# Side-chain swaps in a nanobody against a Phenylobacterium response regulator

The starting design was a 112-residue nanobody (VHH) with no well-defined modelled position on its target, a response regulator from Phenylobacterium sp. All structures and binding effects described here came from computation, not experiment.

Target sequence, possibly one domain of the protein: MRLRSRGRHGGRYRRLVGRMEFEFRVLAVDADDKICVLLNNLLGDRGFDVMCVSTPVAAYRAVDQEASTLHALIVDIDVGGGRMGFEVARYARRLNGAIPVIFLSSAHHDSVEKFGVPGAAHVAKPFDPGLLVMILRELAAEHT

Starting nanobody: EVQLVESGGGLVQAGGSLRLSCVASGITISLHVMAWYRQPPGNERDWVATIFRRSTLYADSVKGRFTVSRDNAKNTLYLQMNSLEPEDTATYYCWDDATQIWGQGTLVTVSS

The predicted pose of the binder on its target:
């Protein structure tokens, strides 16, 4: 069942909010541009503001600037090679201890329980957009 | 050393009910995306239902008839199947998304 938009204006917008305030701000970290485009399209339509970066260095910078305002981190385990996705997640948790984390992977991984962060979800690619939204909402409800 | 062990399958008349169980070891199911799949004889595996925390998703063919749930204390995933039809005949598999591990399956046969 696809939800169709109804009532496109829920209220008045101030000029200072000419950029719509999304319900949730998400940092996505994946070297594959197709994944970033997919996430922007799928989550943006559902009220998520997705900032996507493709390298561990860019992810660290984004976390430094946005940690207190981010509602979730979606990170490819293999970004930057050598499982750098785990390090990005650990860094984000040092700055925002409750930040919800979703790890993405293209291959079988049994490492999330050993090298991940507490309470993180793990989703294999390819993933269903409905599943990803469900996970994000559940994790957000459990953490700030 | 992740293991998923399904049970509860059997022969049931159309319109009947069965409850399947999947006991997990090596993972904490409350932290994982877990799912049920089924493989009808001679066919590919079809997705049935997914659960994460309190949220669930169902294939259209089973909505309203099947309910996925879990017991975190027993580390066990359940599938309650009601109003069974002959088309529900299949081997049912428990699956963990994070590890991509399948159970060995439990056979459900629905007779008309």
């Amino acid at each position: 069942m696809r939800l169709r938009s109804r009532g496109r204006h829920g209220g008045r917008y101030r000029r200072l909010v000419g950029r719509m305030e999304f319900e949730f701000r998400v940092l996505a970290v994946d070297a594959d541009d197709k994944i970033c485009v997919l996430l922007n399209n799928l989550l943006g339509d559902r009220g998520f503001d997705v900032m996507c970066v493709s390298t561990p260095v860019a992810a660290y910078r984004a976390v430094d600037q946005e940690a207190s305002t981010l509602h979730a981190l979606i990170v490819d385990i293999d970004v930057g090679g050598g499982r750098m996705g785990f390090e990005v997640a650990r860094y984000a948790r040092r700055l925002n201890g409750a930040i919800p984390v979703i790890f993405l992977s293209s291959a079988h991984h049994d490492s999330v329980e050993k090298f991940g962060v507490p309470g993180a979800a793990h989703v294999a690619k390819p993933f269903d957009p409905g599943l990803l939204v469900m996970i994000l909402r559940e994790l957000a409800a459990e953490h700030t | 050393e992740v293991q998923l062990v399904e049970s509860g399958g059997g022969l049931v008349q159309a319109g009947g009910s069965l409850r399947l169980s999947c006991v997990a070891s090596g993972i904490t199911i409350s932290l994982h995306v877990m799912a049920w799949y089924r493989q009808p004889p001679g066919n590919e595996r079809d997705w049935v239902a997914t659960i994460f925390r309190r949220s669930t998703l169902y294939a259209d063919s089973v909505k309203g008839r099947f309910t996925v749930s879990r017991d975190n204390a027993k580390n066990t995933l359940y599938l309650q199947m009601n109003s069974l039809e002959p088309e529900d005949t299949a081997t049912y598999y428990c699956w963990d998304d994070a590890t991509q591990i399948w159970g060995q399956g439990t056979l459900v046969t629905v007779s008309s």

Residues are numbered sequentially along each chain, not by an antibody scheme. Each mutant was built on and compared with the best design so far, called the template. Swaps always refer to the nanobody, whose binding loops are CDR1, CDR2 and CDR3.

## T50R and D97E

Together, T50R and D97E gave much better predicted binding. The nanobody now had a defined pose, with R50 in CDR2 and E97 in CDR3 both resting against target L131. E97 also hydrogen-bonded to the backbone of A124, in a target strand. Glutamate is one carbon longer than aspartate and may have supplied the necessary reach, although the two swaps were not separated here. This mutant became the template.

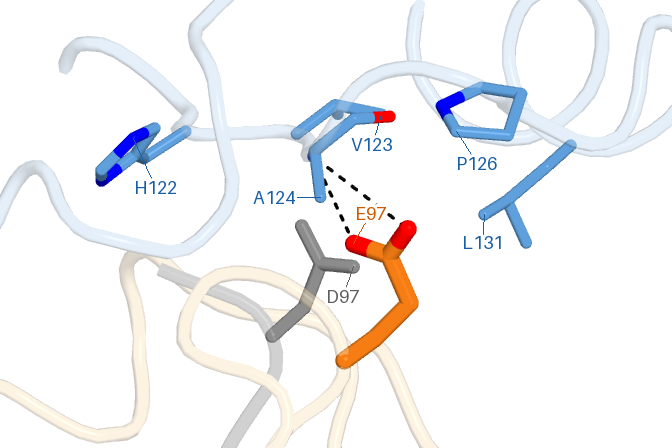
D97E beside target A124 and L131, with the old side chain gray, the new one orange and target residues blue. Each close-up shows one of several predicted models, with close polar atoms joined by dashes; only those that persist from model to model count as bonds in the text.

## E97V

The predicted consequence of E97V was greatly weakened binding. No reliable pose remained. Valine is short and has no polar side-chain group, so it could not have reproduced glutamate's hydrogen bond to target A124, a plausible cause of the loss.

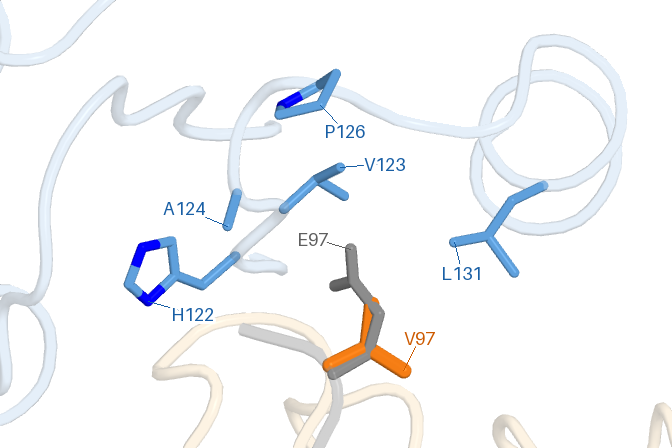
E97V with target H122, V123, A124 and L131.

## F52H, R54K and S55R

Carrying F52H, R54K and S55R, the nanobody was expected to bind far more weakly than the template. Its placement became uncertain. In the template's CDR2, F52 had nestled against target A121, M134, I135, E138 and L139, while S55 lay against M134 and E138, and R54 only grazed E138. A polar histidine might suit that largely hydrophobic patch poorly, and arginine might crowd the serine's place, but no single swap could be blamed.

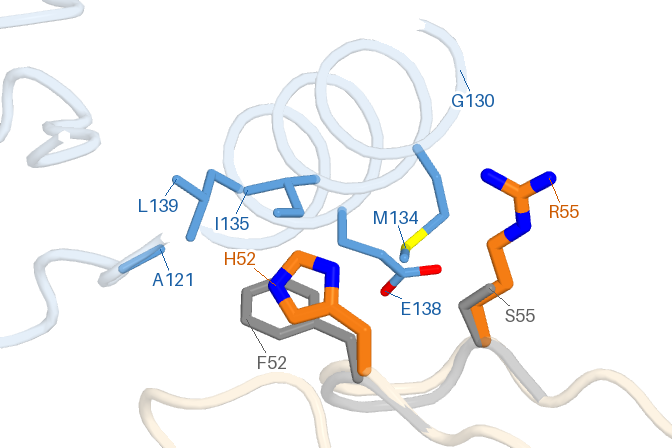
F52H and S55R, laid onto the template's pose, with target A121, M134, I135, E138 and L139.

## I27L

The modelled effect of I27L on binding was a reduction. Both isomers made only glancing contact with target E113 from this CDR1 position. The mutant even gained hydrogen bonds elsewhere, from T28 to target E113 and from S55 to target E138, so the contacts did not explain the decline.

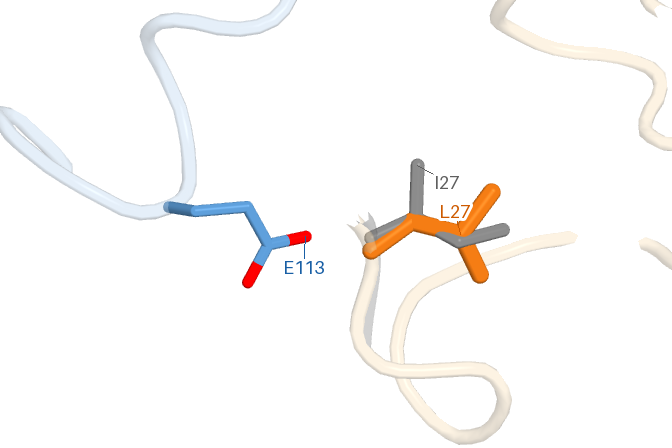
I27L near target E113.

## H32S, R50P and A98K

Predicted binding under H32S, R50P and A98K was severely impaired. The model no longer settled on a pose. These swaps disturbed all three loops: H32 had hydrogen-bonded to target E113, R50 had leaned on L131, and A98 had sat against H122. Serine shortens reach, proline constrains the backbone, and lysine adds length and charge, so any of them could have contributed.

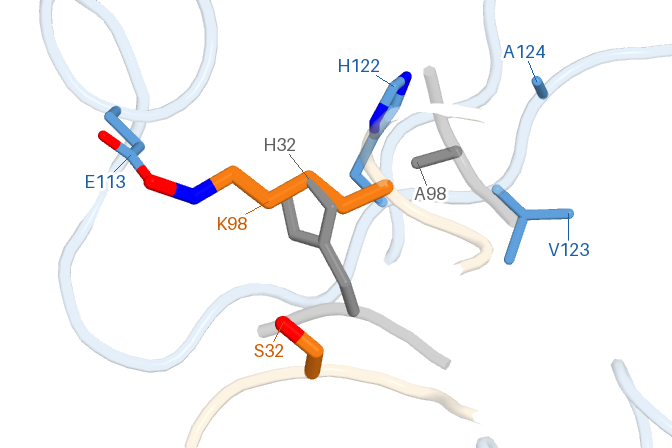
A98K and H32S with target E113, H122, V123 and A124.

## H32S

The mutant with H32S alone was predicted to bind far less tightly than the template. This one CDR1 swap was enough to leave the pose undefined. Serine can donate a hydrogen bond, but it was probably too short to reach target E113 as the histidine ring had.

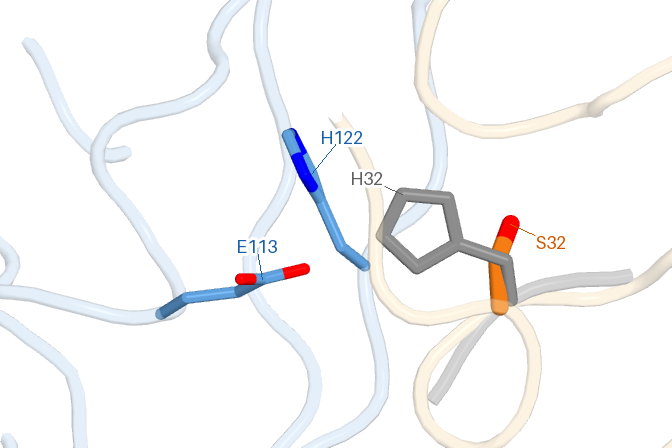
H32S with target E113 and H122.

## F52W

For F52W, the prediction was worse binding. Tryptophan kept phenylalanine's contacts with target A121, I135, E138 and L139 but lost M134. Elsewhere, nanobody L31 lost its contact with target G119 and its backbone hydrogen bond to H122, and nanobody V33 came away from I135. New contacts formed by the nanobody's H32, R50 and S55 evidently did not compensate. The larger ring seemed to fit only by shifting the surrounding interface.

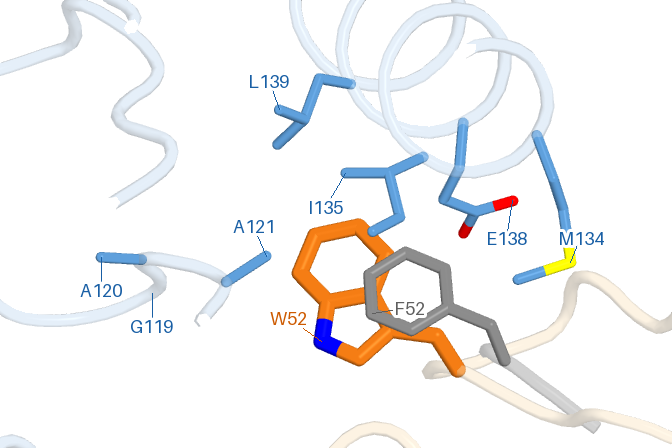
F52W with target A121, M134, I135, E138 and L139.

## L31F, F52L and T99E

The computed consequence of L31F, F52L and T99E was sharply weakened binding. No dependable pose emerged. L31 in CDR1 had contacted target E113 and G119 and paired its backbone with H122, whereas T99 in CDR3 had merely brushed target A107 and H109. Added bulk at 31, removal of the ring at 52 from its hydrophobic patch, and a new charge at 99 were all possible causes.

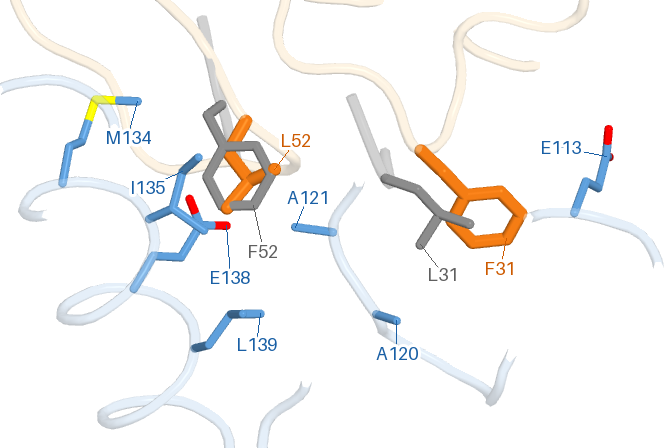
F52L and L31F with target E113, A121, M134, I135, E138 and L139.

## E97L

With E97L, the modelled interaction was much weaker than the template's. Leucine is closer to glutamate in size than valine is, and might have suited target L131, yet the pose again became uncertain. Both hydrophobic replacements lacked a group to bond with the target's A124 backbone, suggesting that this polar link mattered more than nonpolar contact.

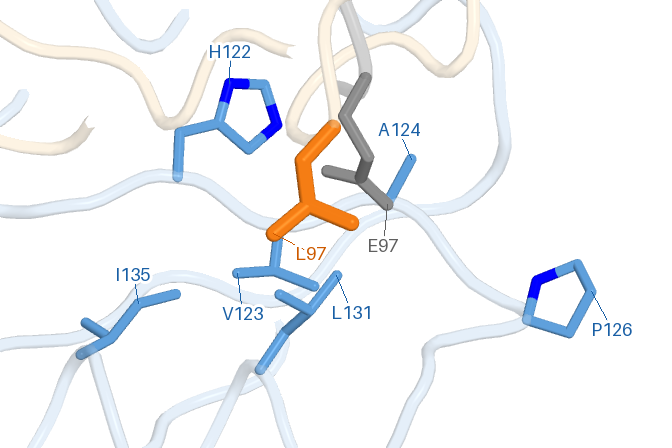
E97L with target A124, P126, L131 and I135.

## F52Y

The predicted effect of F52Y on binding was a large reduction. One added hydroxyl left the nanobody without a settled position. That group may have lacked room or a bonding partner near target A121, I135 and L139. Considered with tryptophan, it suggested a site closely matched to phenylalanine's size and nonpolar ring.

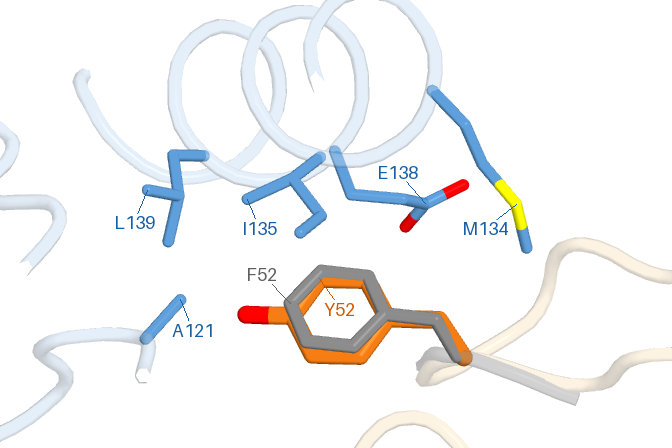
F52Y with target A121, M134, I135, E138 and L139.

## T28I

Computed binding under T28I was improved. Like threonine, isoleucine at this CDR1 position lay against target E113 and hydrogen-bonded to it through the nanobody backbone, a bond that needs no side-chain hydroxyl. These unchanged contacts did not account for the gain. The mutant became the template, carrying T28I, T50R and D97E.

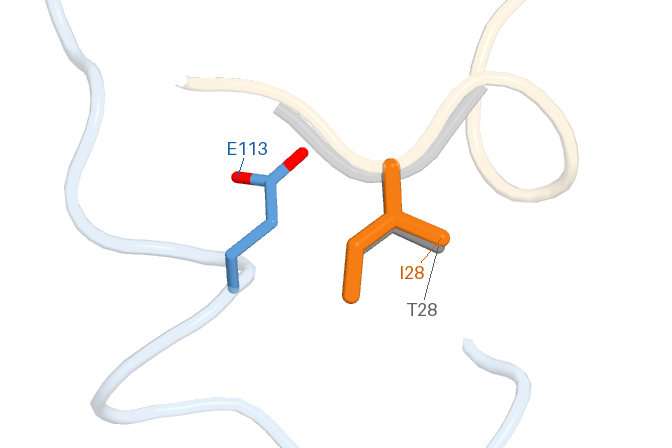
T28I beside target E113.

## R50T, T56S and Q100M

The mutant combining R50T, T56S and Q100M was predicted to bind more tightly than the template. In CDR3, Q100 had contacted only target A107, whereas M100 spread across S105, S106, A107 and A124. Methionine's flexible, nonpolar chain plausibly fitted well among these small residues. In CDR2, the restored T50 still met target L131, and S56 lightly touched M134, where T56 had made no lasting contact.

Elsewhere, nanobody S55 gained backbone and side-chain hydrogen bonds to target E138, and nanobody L57 reached L131. In CDR1, I28 lost its hold on target E113, and L31 left G119. No one swap could take the credit, but arginine at 50 was evidently dispensable here. All three were carried into the new template.

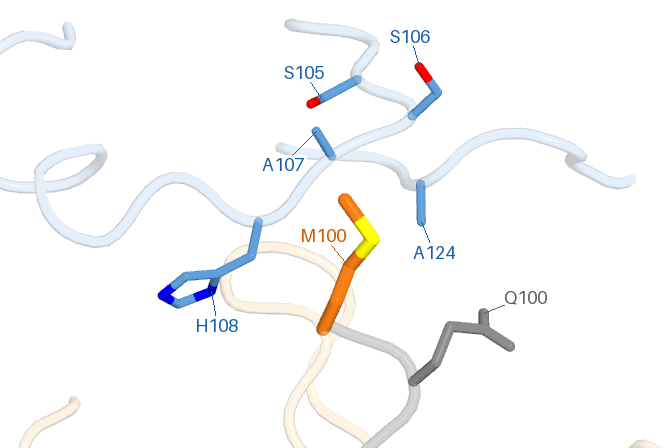
Q100M with target S105, S106, A107, H108 and A124.

## S55G

For S55G, the forecast was much worse binding. The pose became unreliable. Serine had rested against M134 and E138 on a target helix and formed two hydrogen bonds to E138. Glycine removed the hydroxyl and may also have loosened CDR2 enough to endanger the backbone bond.

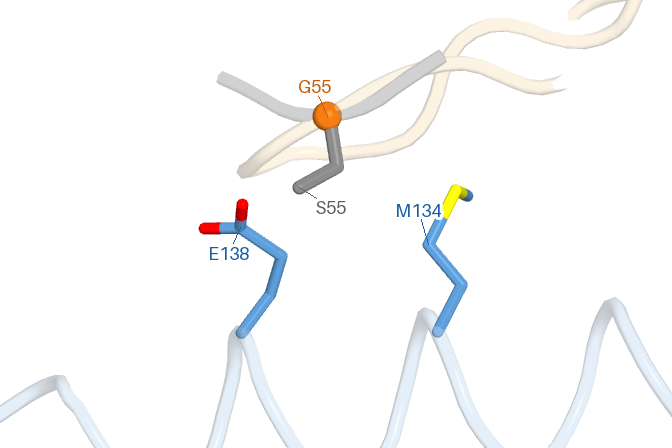
S55G, laid onto the template's pose, with target M134 and E138.

## A98Y

The expected consequence of A98Y was greatly weakened binding. Alanine's methyl group had fitted against target H122, but the tyrosine mutant could not be placed with confidence. The large ring probably needed more space than this part of CDR3 had beside the strand, a limit that might also have affected the earlier lysine.

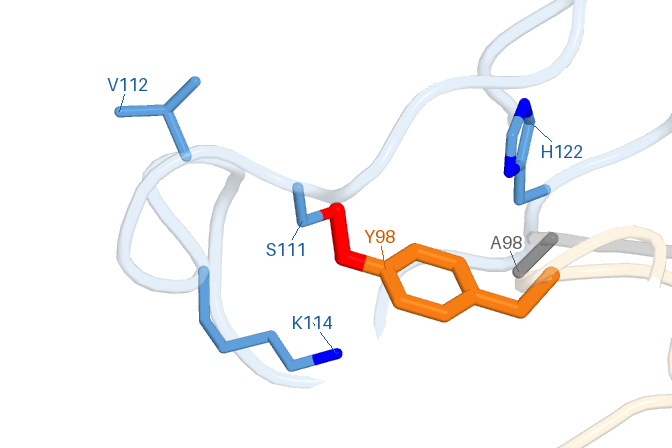
A98Y with target S111, V112, K114 and H122.

## V33F

Carrying V33F, the nanobody formed a far weaker predicted interaction than the template. Valine in CDR1 had sat against target L131 and I135, and with phenylalanine no clear pose survived. Both side chains are hydrophobic, so size or shape was the likely problem.

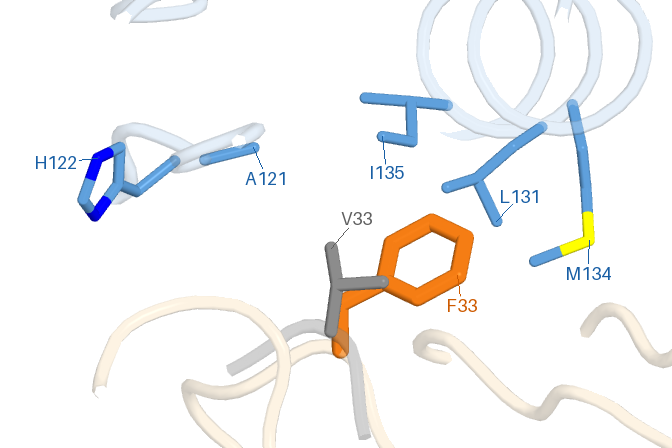
V33F with target A121, H122, L131, M134 and I135.

## E97L again

On the current template, the modelled effect of E97L was again a large reduction in binding. The pose was lost as before. Here E97's only steady contact had been its hydrogen bond to the backbone of target A124, which strengthened the inference that glutamate's polar tip was what counted.

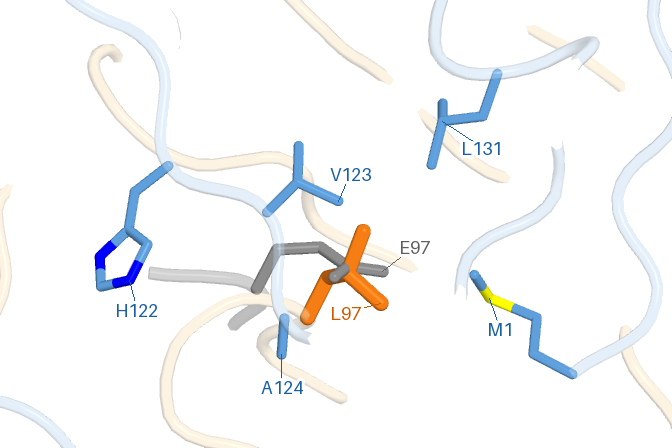
E97L with target H122, V123, A124 and L131.

## I27R, L31I and M100T

Predicted binding under I27R, L31I and M100T was strongly impaired. The mutant did keep a pose. R27 turned a glancing contact with target E113 into a salt bridge, and I31 brushed E113 as well as the A120 that L31 had grazed. T100, however, gave up methionine's broad contact and only skimmed target A124.

Nanobody E97 exchanged its side-chain bond to A124 for a backbone-to-backbone one and touched target L131, which nanobody L57 had left. R54 in CDR2 gained a backbone hydrogen bond to target E138. The losses around CDR3 may have outweighed these gains, though the swaps were not tested singly.

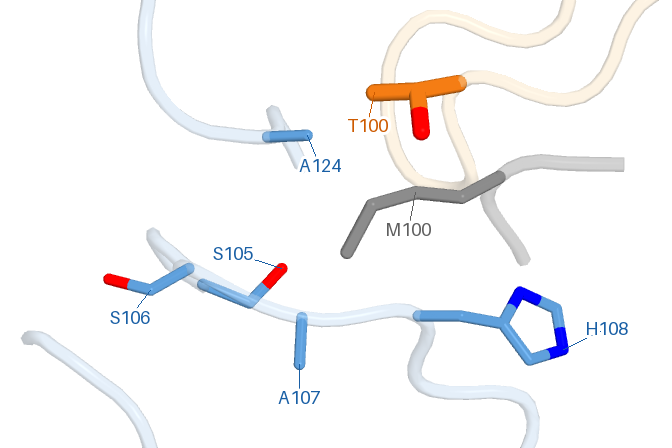
M100T with target S105, S106, A107, H108 and A124.

## The final design

The best design overall was the template established by R50T, T56S and Q100M. It differed from the start by T28I, T56S, D97E and Q100M, since position 50 had returned to threonine. Its predicted binding was far better than the starting design's, and its interface was modelled with confidence.

Final nanobody: EVQLVESGGGLVQAGGSLRLSCVASGIIISLHVMAWYRQPPGNERDWVATIFRRSSLYADSVKGRFTVSRDNAKNTLYLQMNSLEPEDTATYYCWDEATMIWGQGTLVTVSS

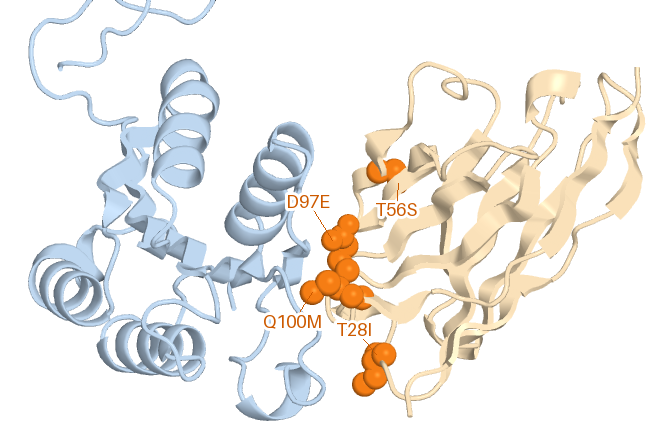
The final complex, with the target pale blue, the nanobody pale orange and side chains that differ from the start as orange spheres.

## What this target wants from a binder

The predictions favored closely fitted hydrophobic side chains against the target's L131, M134, I135 and L139 and the neighboring strand residue A121. Phenylalanine at nanobody position 52 and compact valine at 33 served this surface, supported by T50 and L57. Small alanine at 98 suited target H122. Methionine at 100 covered target S105 to A107 and A124, although its benefit was never isolated.

Around that core, the models favored polar groups of the right reach: glutamate at 97 for the target's A124 backbone, histidine at 32 for E113, and serine at 55 for E138. Nanobody R53 and R54 formed salt bridges with target E142 and E138, respectively, though neither was tested alone. Isoleucine was preferred to leucine at 27 and to threonine at 28, for reasons the contacts did not reveal.

The predictions argued against larger rings at 52, aromatic bulk at 33 or 98, hydrophobic replacements at 97, and shortening 32 or 55. They also cautioned that a new hydrogen bond or salt bridge could accompany a worse design, so preserving the existing fit was the safer course.